User: The target is LWR-salt protein from Halobacteria.

Target sequence: MNAAYVFRVQFRLDPASGVRTNPRSFETVVEVPADEPGEGDWLFFRNTLWRGEVNDDRYARELAEEWLSLPVESVSFSELRADEAYMEALRTEIAADLTLFNADSTREVLHKYLGSSIRIEDDS

Starting minibinder: SIRREPITFTVYATILGEPVEYRAVVDPENPDNVTVERIYGPISAEYREEAKQVVRDALEAAR

Predicted starting complex, target first:
């Protein structure tokens, strides 16, 4: 099973006097592998996202600077890209302890943190 | 491992008194390893290496 959190990261160059770049501002895509549900940092979505967006712009920028060796201006969340096997495992682990999420159903948990930003892919 | 797209841009500068234009490609994972391709300016390794350093400096200054 495979999944990744997909982010759009914006950054800006600061060239020296007399130097110009085109463009000066960029957006790049960063794919962060999602840990298997119940293992490692599988609660990444709970700690980082809210209703399909990063929950703290500053923290998200700091994370992106750790992922990149580049200065980061801002970060936006695009989607959780996952196959069906991953989503089934994720729902199972969420359902095993709904109180961890203060929610009444797995659908509520997924919507609360990921919103509608889940893309299911059947091909790896 | 985290997957990242390379960054591509054009640099316009004066190197050793000559105007130059280079296309730069930067791997976010290894930003010190800059690839450049000359668009305009003297054909030499010295200019190419200076163009790489101009890019590295711009990345570092943005931090």
């Amino acid at each position: 099973m495979n999944a990744a959190y997909v982010f759009r990261v914006q950054f800006r160059l600061d060239p020296a006097s007399g130097v110009r770049t085109n463009p000066r501002s960029f957006e790049t895509v960063v794919e962060v592998p999602a840990d298997e549900p119940g293992e490692g940092d599988w609660l990444f979505f709970r700690n980082t996202l809210w209703r399909g967006e990063v929950n703290d712009d500053r923290y998200a920028r700091e994370l992106a600077e750790e992922w990149l060796s580049l200065p980061v201006e801002s970060v936006s969340f695009s989607e959780l890209r996952a196959d069906e096997a991953y989503m089934e495992a994720l729902r199972t682990e969420i359902a095993a302890d709904l109180t961890l999420f203060n929610a009444d159903s797995t659908r509520e948990v997924l919507h609360k943190y990921l919103g509608s930003s889940i893309r299911i892919e059947d091909d790896s | 491992s985290i997957r990242r797209e390379p960054i591509t841009f054009t640099v316009y500068a004066t190197i050793l008194g000559e105007p130059v234009e280079y296309r730069a490609v930067v791997d976010p994972e290894n930003p010190d390893n800059v690839t450049v391709e000359r668009i305009y300016g003297p054909i030499s390794a010295e200019y190419r290496e200076e163009a790489k350093q101009v890019v590295r400096d711009a990345l570092e200054a943005a931090r």

All structures and binding changes here are computed predictions, not laboratory measurements.

The first step is R4A. In a binder loop, R4 hydrogen-bonds to the backbone of target W67 and rests against L68. Is predicted binding lower or higher after this substitution?

Advisor: Higher. A4 only grazes target T28, V29, V30 and L68. A long, charged side chain may suit this largely nonpolar patch poorly, despite its hydrogen bond. The R4A variant becomes the parent, the design that later steps build on and are compared with.

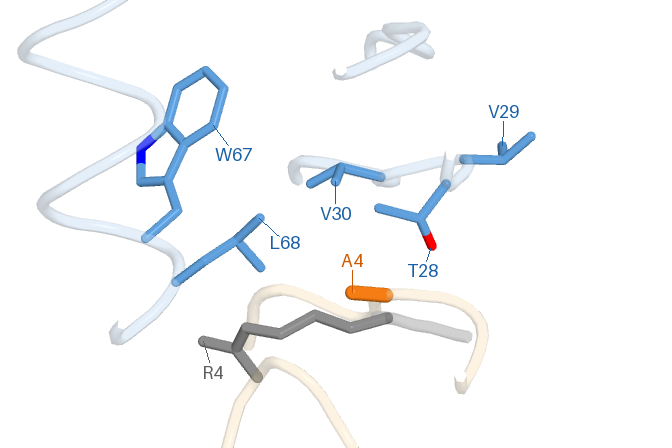
R4A, with the old side chain in gray, the new one in orange, and target T28, V29, V30, W67 and L68 in blue. Here and below, any dashes link polar atoms that lie close in one sampled model; a bond that most other predictions lack is treated as absent in the text.

User: A61, in the binder's helix, just brushes target D14. True or false: relative to the parent, A61R is predicted to favor binding.

Advisor: False; predicted binding is about the same, so the parent stays. R61 forms a salt bridge with target D14, hydrogen-bonds to its backbone and lies against D14, P15 and A16. The cost of ordering and desolvating arginine may cancel these gains.

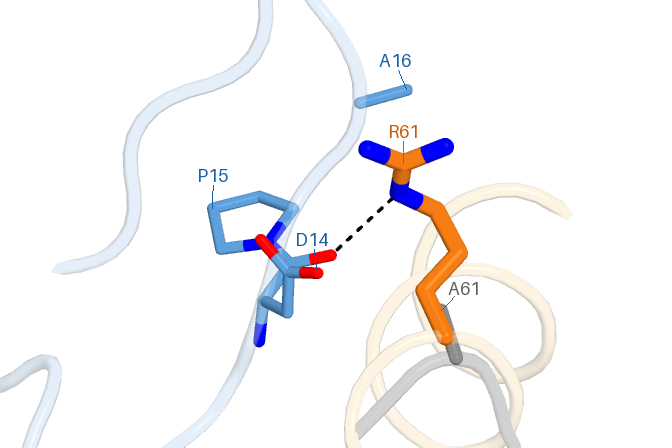
A61R beside target D14, P15 and A16.

User: Binder loop residue E5 makes backbone hydrogen bonds to target T28 and V29 and leans on V29. Categorise the prediction for E5Q: affinity-enhancing, affinity-reducing or affinity-neutral.

Advisor: Affinity-neutral, as modelled, and E5 stays. Q5 makes the same contacts, probably because hydrogen bonds from the main chain do not need a charged side chain.

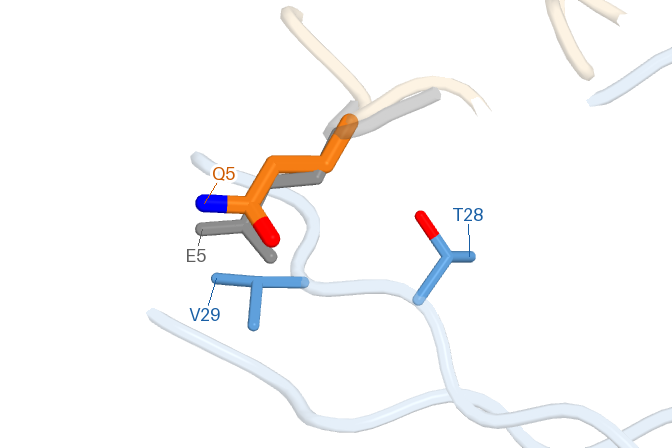
E5Q with target T28 and V29.

User: The binder's terminal R63 hydrogen-bonds to the backbone of target S69 and sits against P71. Is R63P predicted to bind better than, worse than or the same as the parent?

Advisor: About the same, so it is not kept. P63 loses the hydrogen bond and only skims target R12 and P71, which suggests that the arginine's contacts add little here.

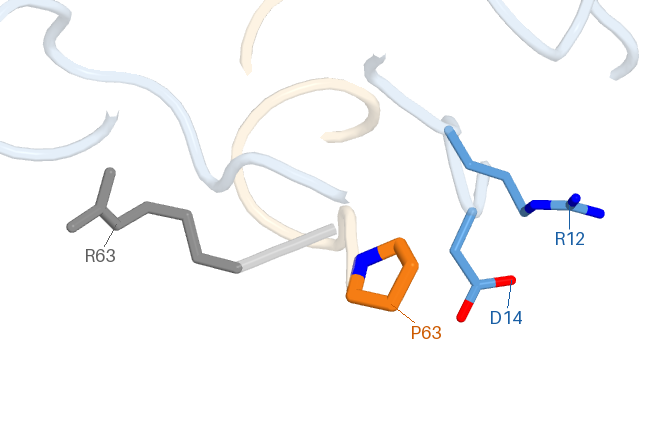
R63P near target R12 and D14, with the old binder superimposed on the new pose.

User: Back at binder A61, with its faint contact to target D14, is modelled binding lower or higher after A61E?

Advisor: Neither; essentially the same. E61 still hardly reaches D14, and binder P31 loses its contact with target S69. With either charge tolerated, position 61 seems to have little influence, and alanine remains.

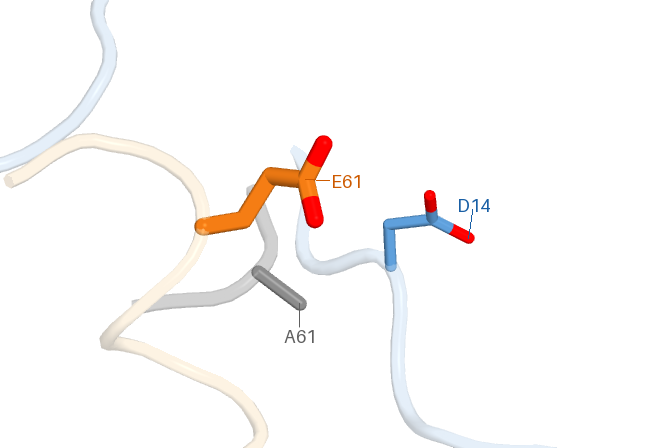
A61E next to target D14.

User: T14, on the binder's first strand, lightly touches target G18. True or false: T14Q is expected to favor binding.

Advisor: False; expected binding is unaffected, and T14 stays. Q14 has no consistent contact with the target, so the light touch on G18 appears dispensable.

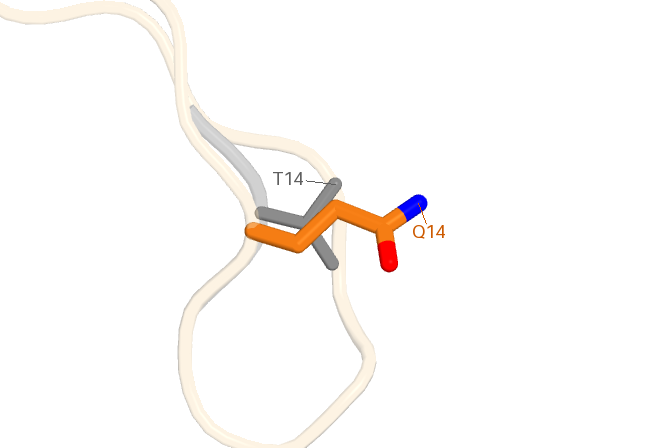
T14Q, with no target residue near enough to show.

User: On the same strand, V11 grazes target V19, R20 and T21. How would you categorise the predicted effect of V11Y on affinity?

Advisor: Affinity-reducing in the prediction, so V11 stays. Y11 makes fuller contact with target V19 and T21, which does not itself explain the loss. The bulky ring may be awkward to fit where the binder's strand pairs with the target's.

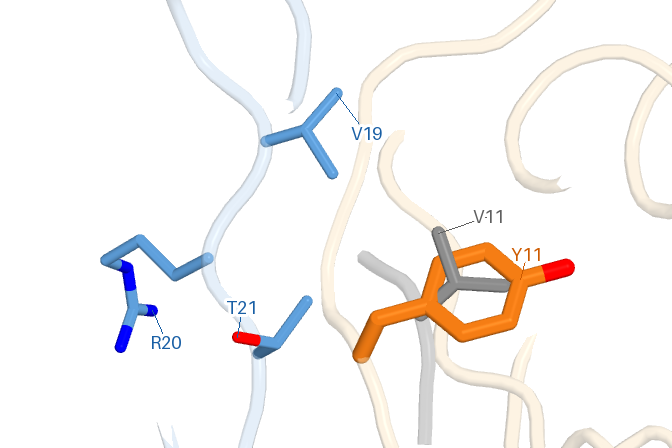
V11Y facing target V19, R20 and T21.

User: A58, in the binder's helix, rests on target P15. Is the A58I variant better, worse or the same for predicted binding?

Advisor: Better. I58 keeps P15 and also reaches target L13 and V19, although binder P31 and L59 lose contact with target S69 and L70, respectively. The larger aliphatic side chain probably fills hydrophobic space that alanine leaves open. The parent is now R4A+A58I.

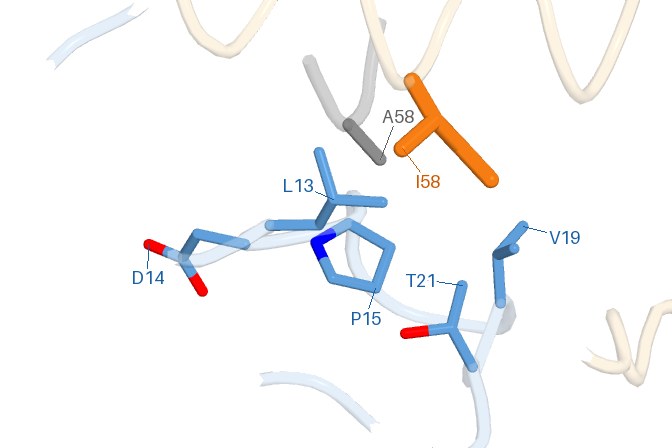
A58I among target L13, D14, P15, V19 and T21.

User: Binder A4 has only glancing contact with target T28, V29, V30 and L68. Is computed binding lower or higher after A4N?

Advisor: Much lower, and A4 stays. N4 presses against target V30 and L68, while binder E5 stops leaning on target V29. A likely reason is that the polar amide gives up water beside nonpolar side chains that cannot replace its hydrogen bonds.

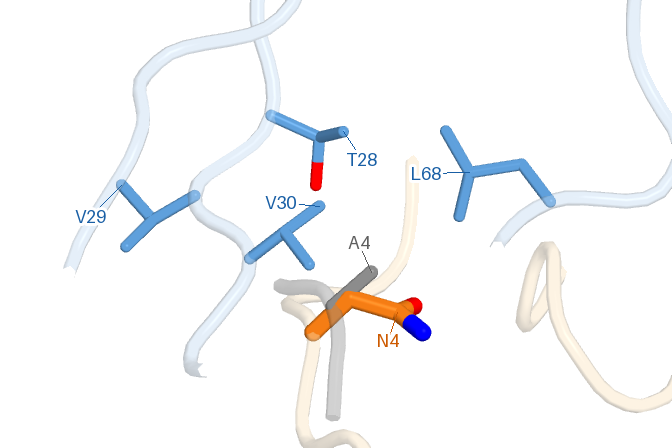
A4N with target T28, V29, V30 and L68.

User: F9, on the binder's first strand, nestles against target L13, T21 and F26. True or false: the predictions favor F9I over the parent.

Advisor: False; it is predicted to disfavor binding strongly, and F9 stays. I9 retains target T21 and F26 but loses L13, and a new contact between binder T10 and target N22 does not compensate. The site seems to need the reach and broad face of the aromatic ring.

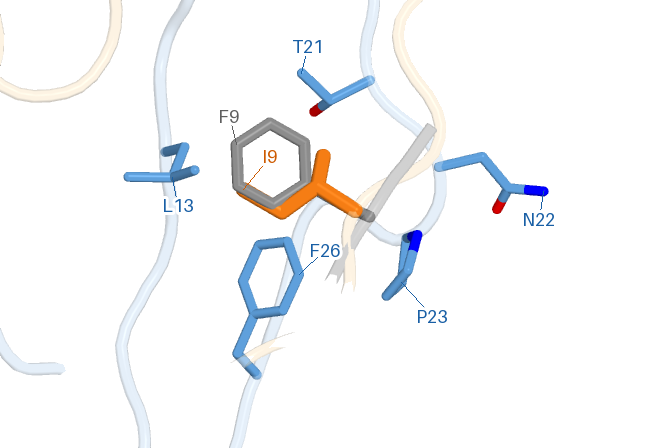
F9I among target L13, T21, N22, P23 and F26.

User: Nearby on that strand, I7 lies against target F11 and F26. Is I7Y modelled as affinity-enhancing, affinity-reducing or affinity-neutral?

Advisor: It is modelled as neutral, so the parent is unchanged. Y7 meets the same aromatic residues, though binder R3 loses its salt bridge with target E31. There is apparently room for a ring here, but no net benefit from one.

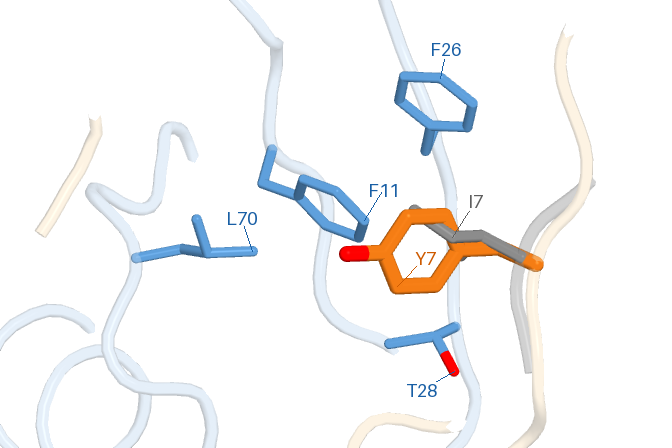
I7Y with target F11, F26, T28 and L70.

User: A62, in the binder's helix, skims target L13, L70 and P71. Is A62L predicted to be better, worse or the same for binding?

Advisor: Worse, so A62 stays. L62 settles against target L13 and P71. Binder P28 also gains contact with target L68, and binder P31 and L59 with target L70, while the salt bridge from binder R3 to target E31 goes. These contacts do not readily explain the decline, though the extra bulk may shift how the binder sits.

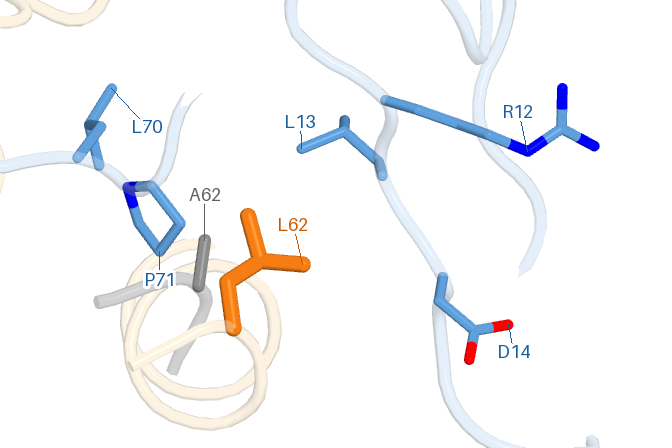
A62L near target R12, L13, D14, L70 and P71.

User: Binder strand residue Y12 pairs backbone to backbone with target R20 and also lies against it. Is predicted binding lower or higher after Y12D?

Advisor: Lower, and Y12 is retained. D12 preserves both interactions, but binder V54 loses target V19 and binder R3 loses its salt bridge to target E31. Aspartate might look a good match for arginine, yet it forms no salt bridge with R20. Its small surface and low preference for strands may be the cause.

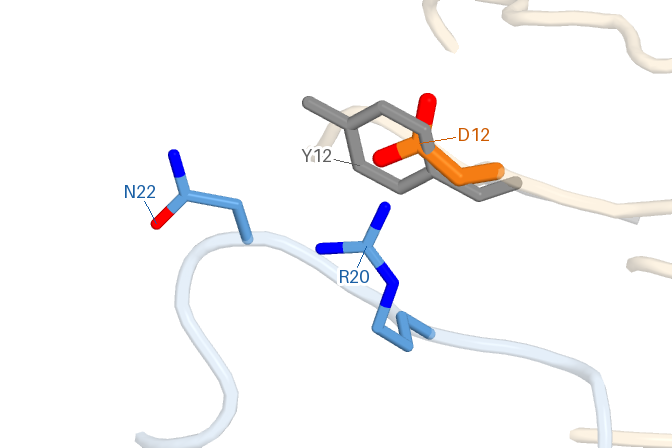
Y12D beside target R20 and N22.

User: E29, in a binder loop, scarcely reaches target W67. True or false: E29I would favor binding in the predictions.

Advisor: True. I29 rests against target L68, and binder L59 regains contact with target L70. Replacing a carboxylate with a hydrocarbon side chain plausibly suits this hydrophobic stretch of the target. The parent becomes R4A+A58I+E29I.

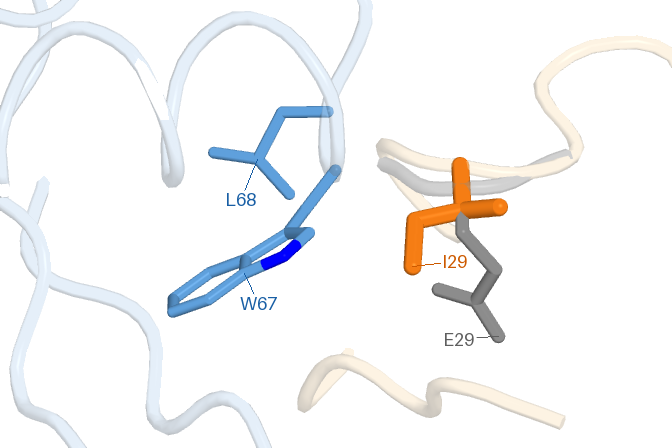
E29I with target W67 and L68.

User: Binder A4 still just brushes target T28, V29, V30 and L68. Categorise A4V by its expected effect on affinity.

Advisor: It is expected to be affinity-neutral, so A4 stays. V4 fits more closely against target T28, V30 and L68, but binder I2 loses target V32, binder L59 loses target L70, and the salt bridge to target E31 disappears. Taken with arginine and asparagine, this suggests that position 4 prefers a small nonpolar residue.

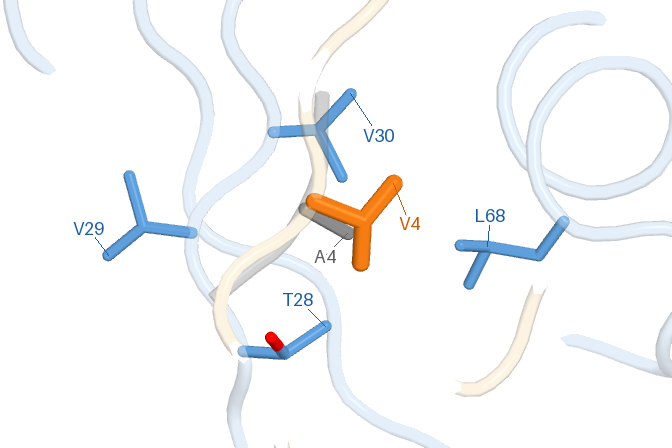
A4V among target T28, V29, V30 and L68.

User: Binder I29 sits against target L68. Is the I29L variant better than, worse than or the same as the parent for modelled binding?

Advisor: The same, and I29 stays. L29 also contacts L68, though binder L59 slips away from target L70. Hydrophobic character probably matters more in this loop than where the side chain branches.

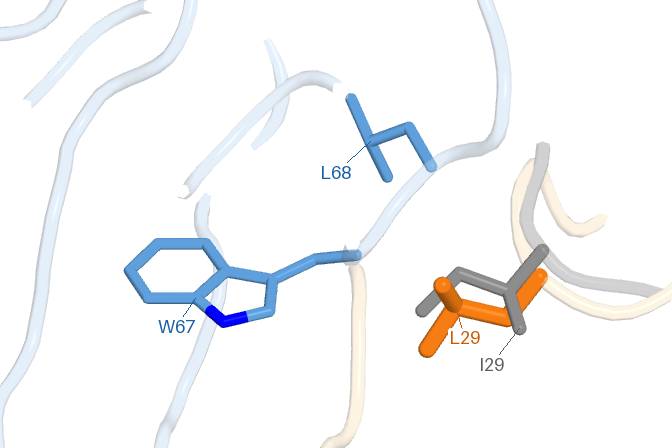
I29L next to target W67 and L68.

User: S1, at the start of the binder, grazes target E31 and P33. Is computed binding lower or higher after S1V?

Advisor: Neither, so the parent stands. V1 touches the same residues just as lightly, and binder R3 loses its salt bridge to target E31. The chain end is probably too peripheral for a nonpolar group to help.

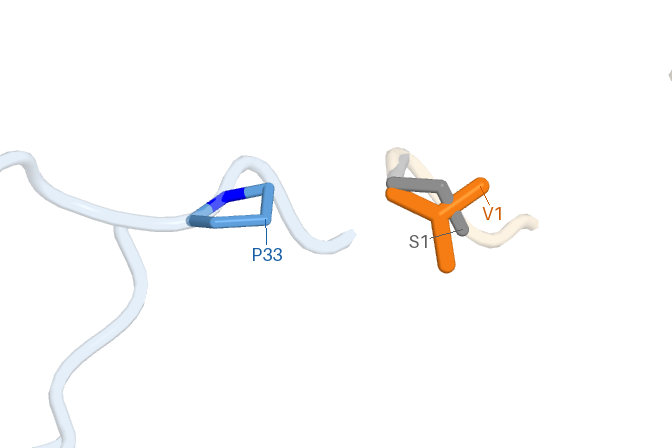
S1V near target P33.

User: Binder E5 holds target T28 and V29 through its backbone and leans on V29. True or false: E5D is predicted to favor binding.

Advisor: False; predicted binding is essentially unaffected, and E5 stays. D5 keeps all those contacts. Shortening the side chain does as little as removing its charge, which again points to a main-chain role.

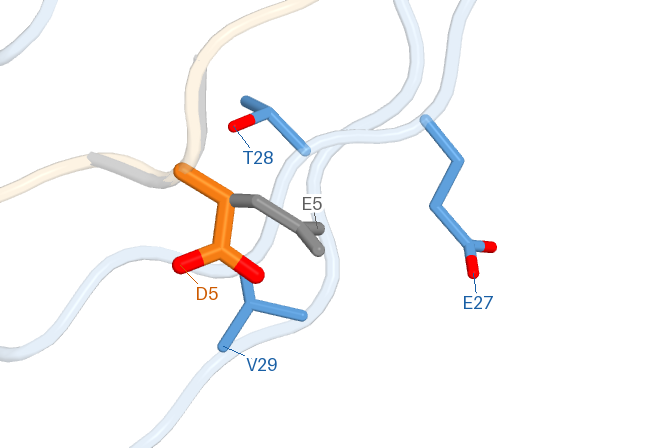
E5D alongside target E27, T28 and V29.

User: Binder strand residue I7 contacts target F11 and F26. Categorise the prediction for I7P: affinity-enhancing, affinity-reducing or affinity-neutral.

Advisor: Strongly affinity-reducing, as modelled, so I7 stays. P7 still meets F11 and F26, but contacts shift elsewhere. Binder P28 and I29 gain hydrogen bonds to target S69, and P28 meets target L70, while binder I29, V54 and R63 stop resting against target L68, V19 and S69, respectively. Since tyrosine is tolerated, the likely problem is proline's constrained backbone, which may distort the strand and reseat the binder.

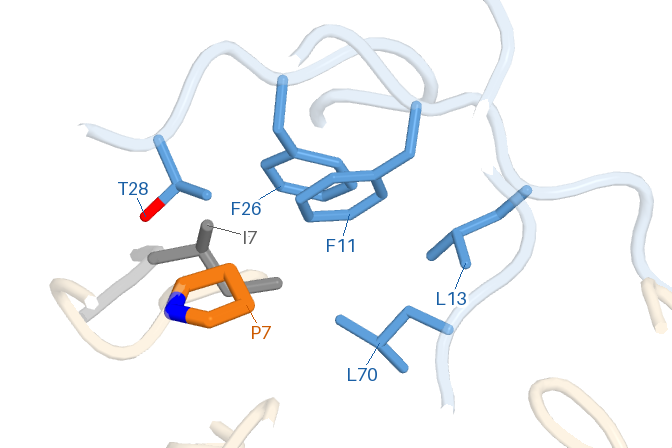
I7P with target F11, L13, F26, T28 and L70.

User: Which design ranks highest overall?

Advisor: R4A+A58I+E29I, which is predicted to bind far better than the starting design and has a confidently modelled interface.

Its sequence: SIRAEPITFTVYATILGEPVEYRAVVDPINPDNVTVERIYGPISAEYREEAKQVVRDILEAAR

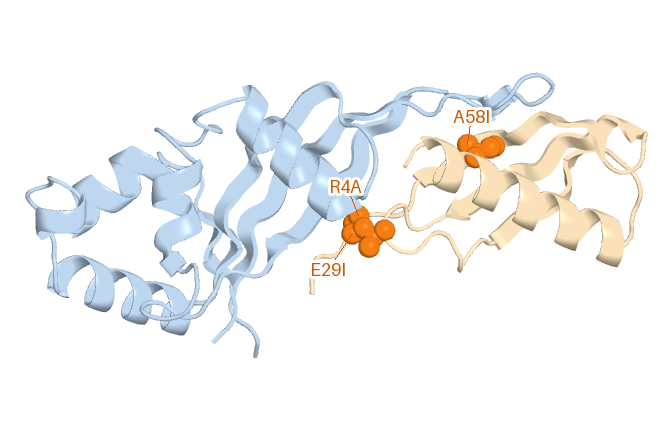
The whole final complex, with the target in pale blue, the binder in pale orange and the side chains changed by R4A+A58I+E29I as orange spheres.

User: What does this target want from a binder?

Advisor: The predictions favor backbone pairing supported by well-fitted hydrophobic side chains. Binder R3, E5, T10 and Y12 pair with the main chain of target E31, V29, N22 and R20, respectively. Along that stretch of the binder, the preferred side chains are alanine or valine at 4, isoleucine or tyrosine at 7 against target F11 and F26, phenylalanine at 9 against target L13, T21 and F26, and tyrosine at 12 against target R20.

Elsewhere, they favor isoleucine at binder position 58, covering target L13, P15 and V19, and isoleucine or leucine at binder position 29, against target L68. Binder positions 1, 5, 14, 61 and 63 tolerate the substitutions tried.

The predictions weigh most heavily against a polar asparagine at binder position 4, proline at 7 and trading the ring at 9 for isoleucine. They also disfavor aspartate at 12 and added bulk at 11 or 62, where larger side chains make more contact yet rank lower.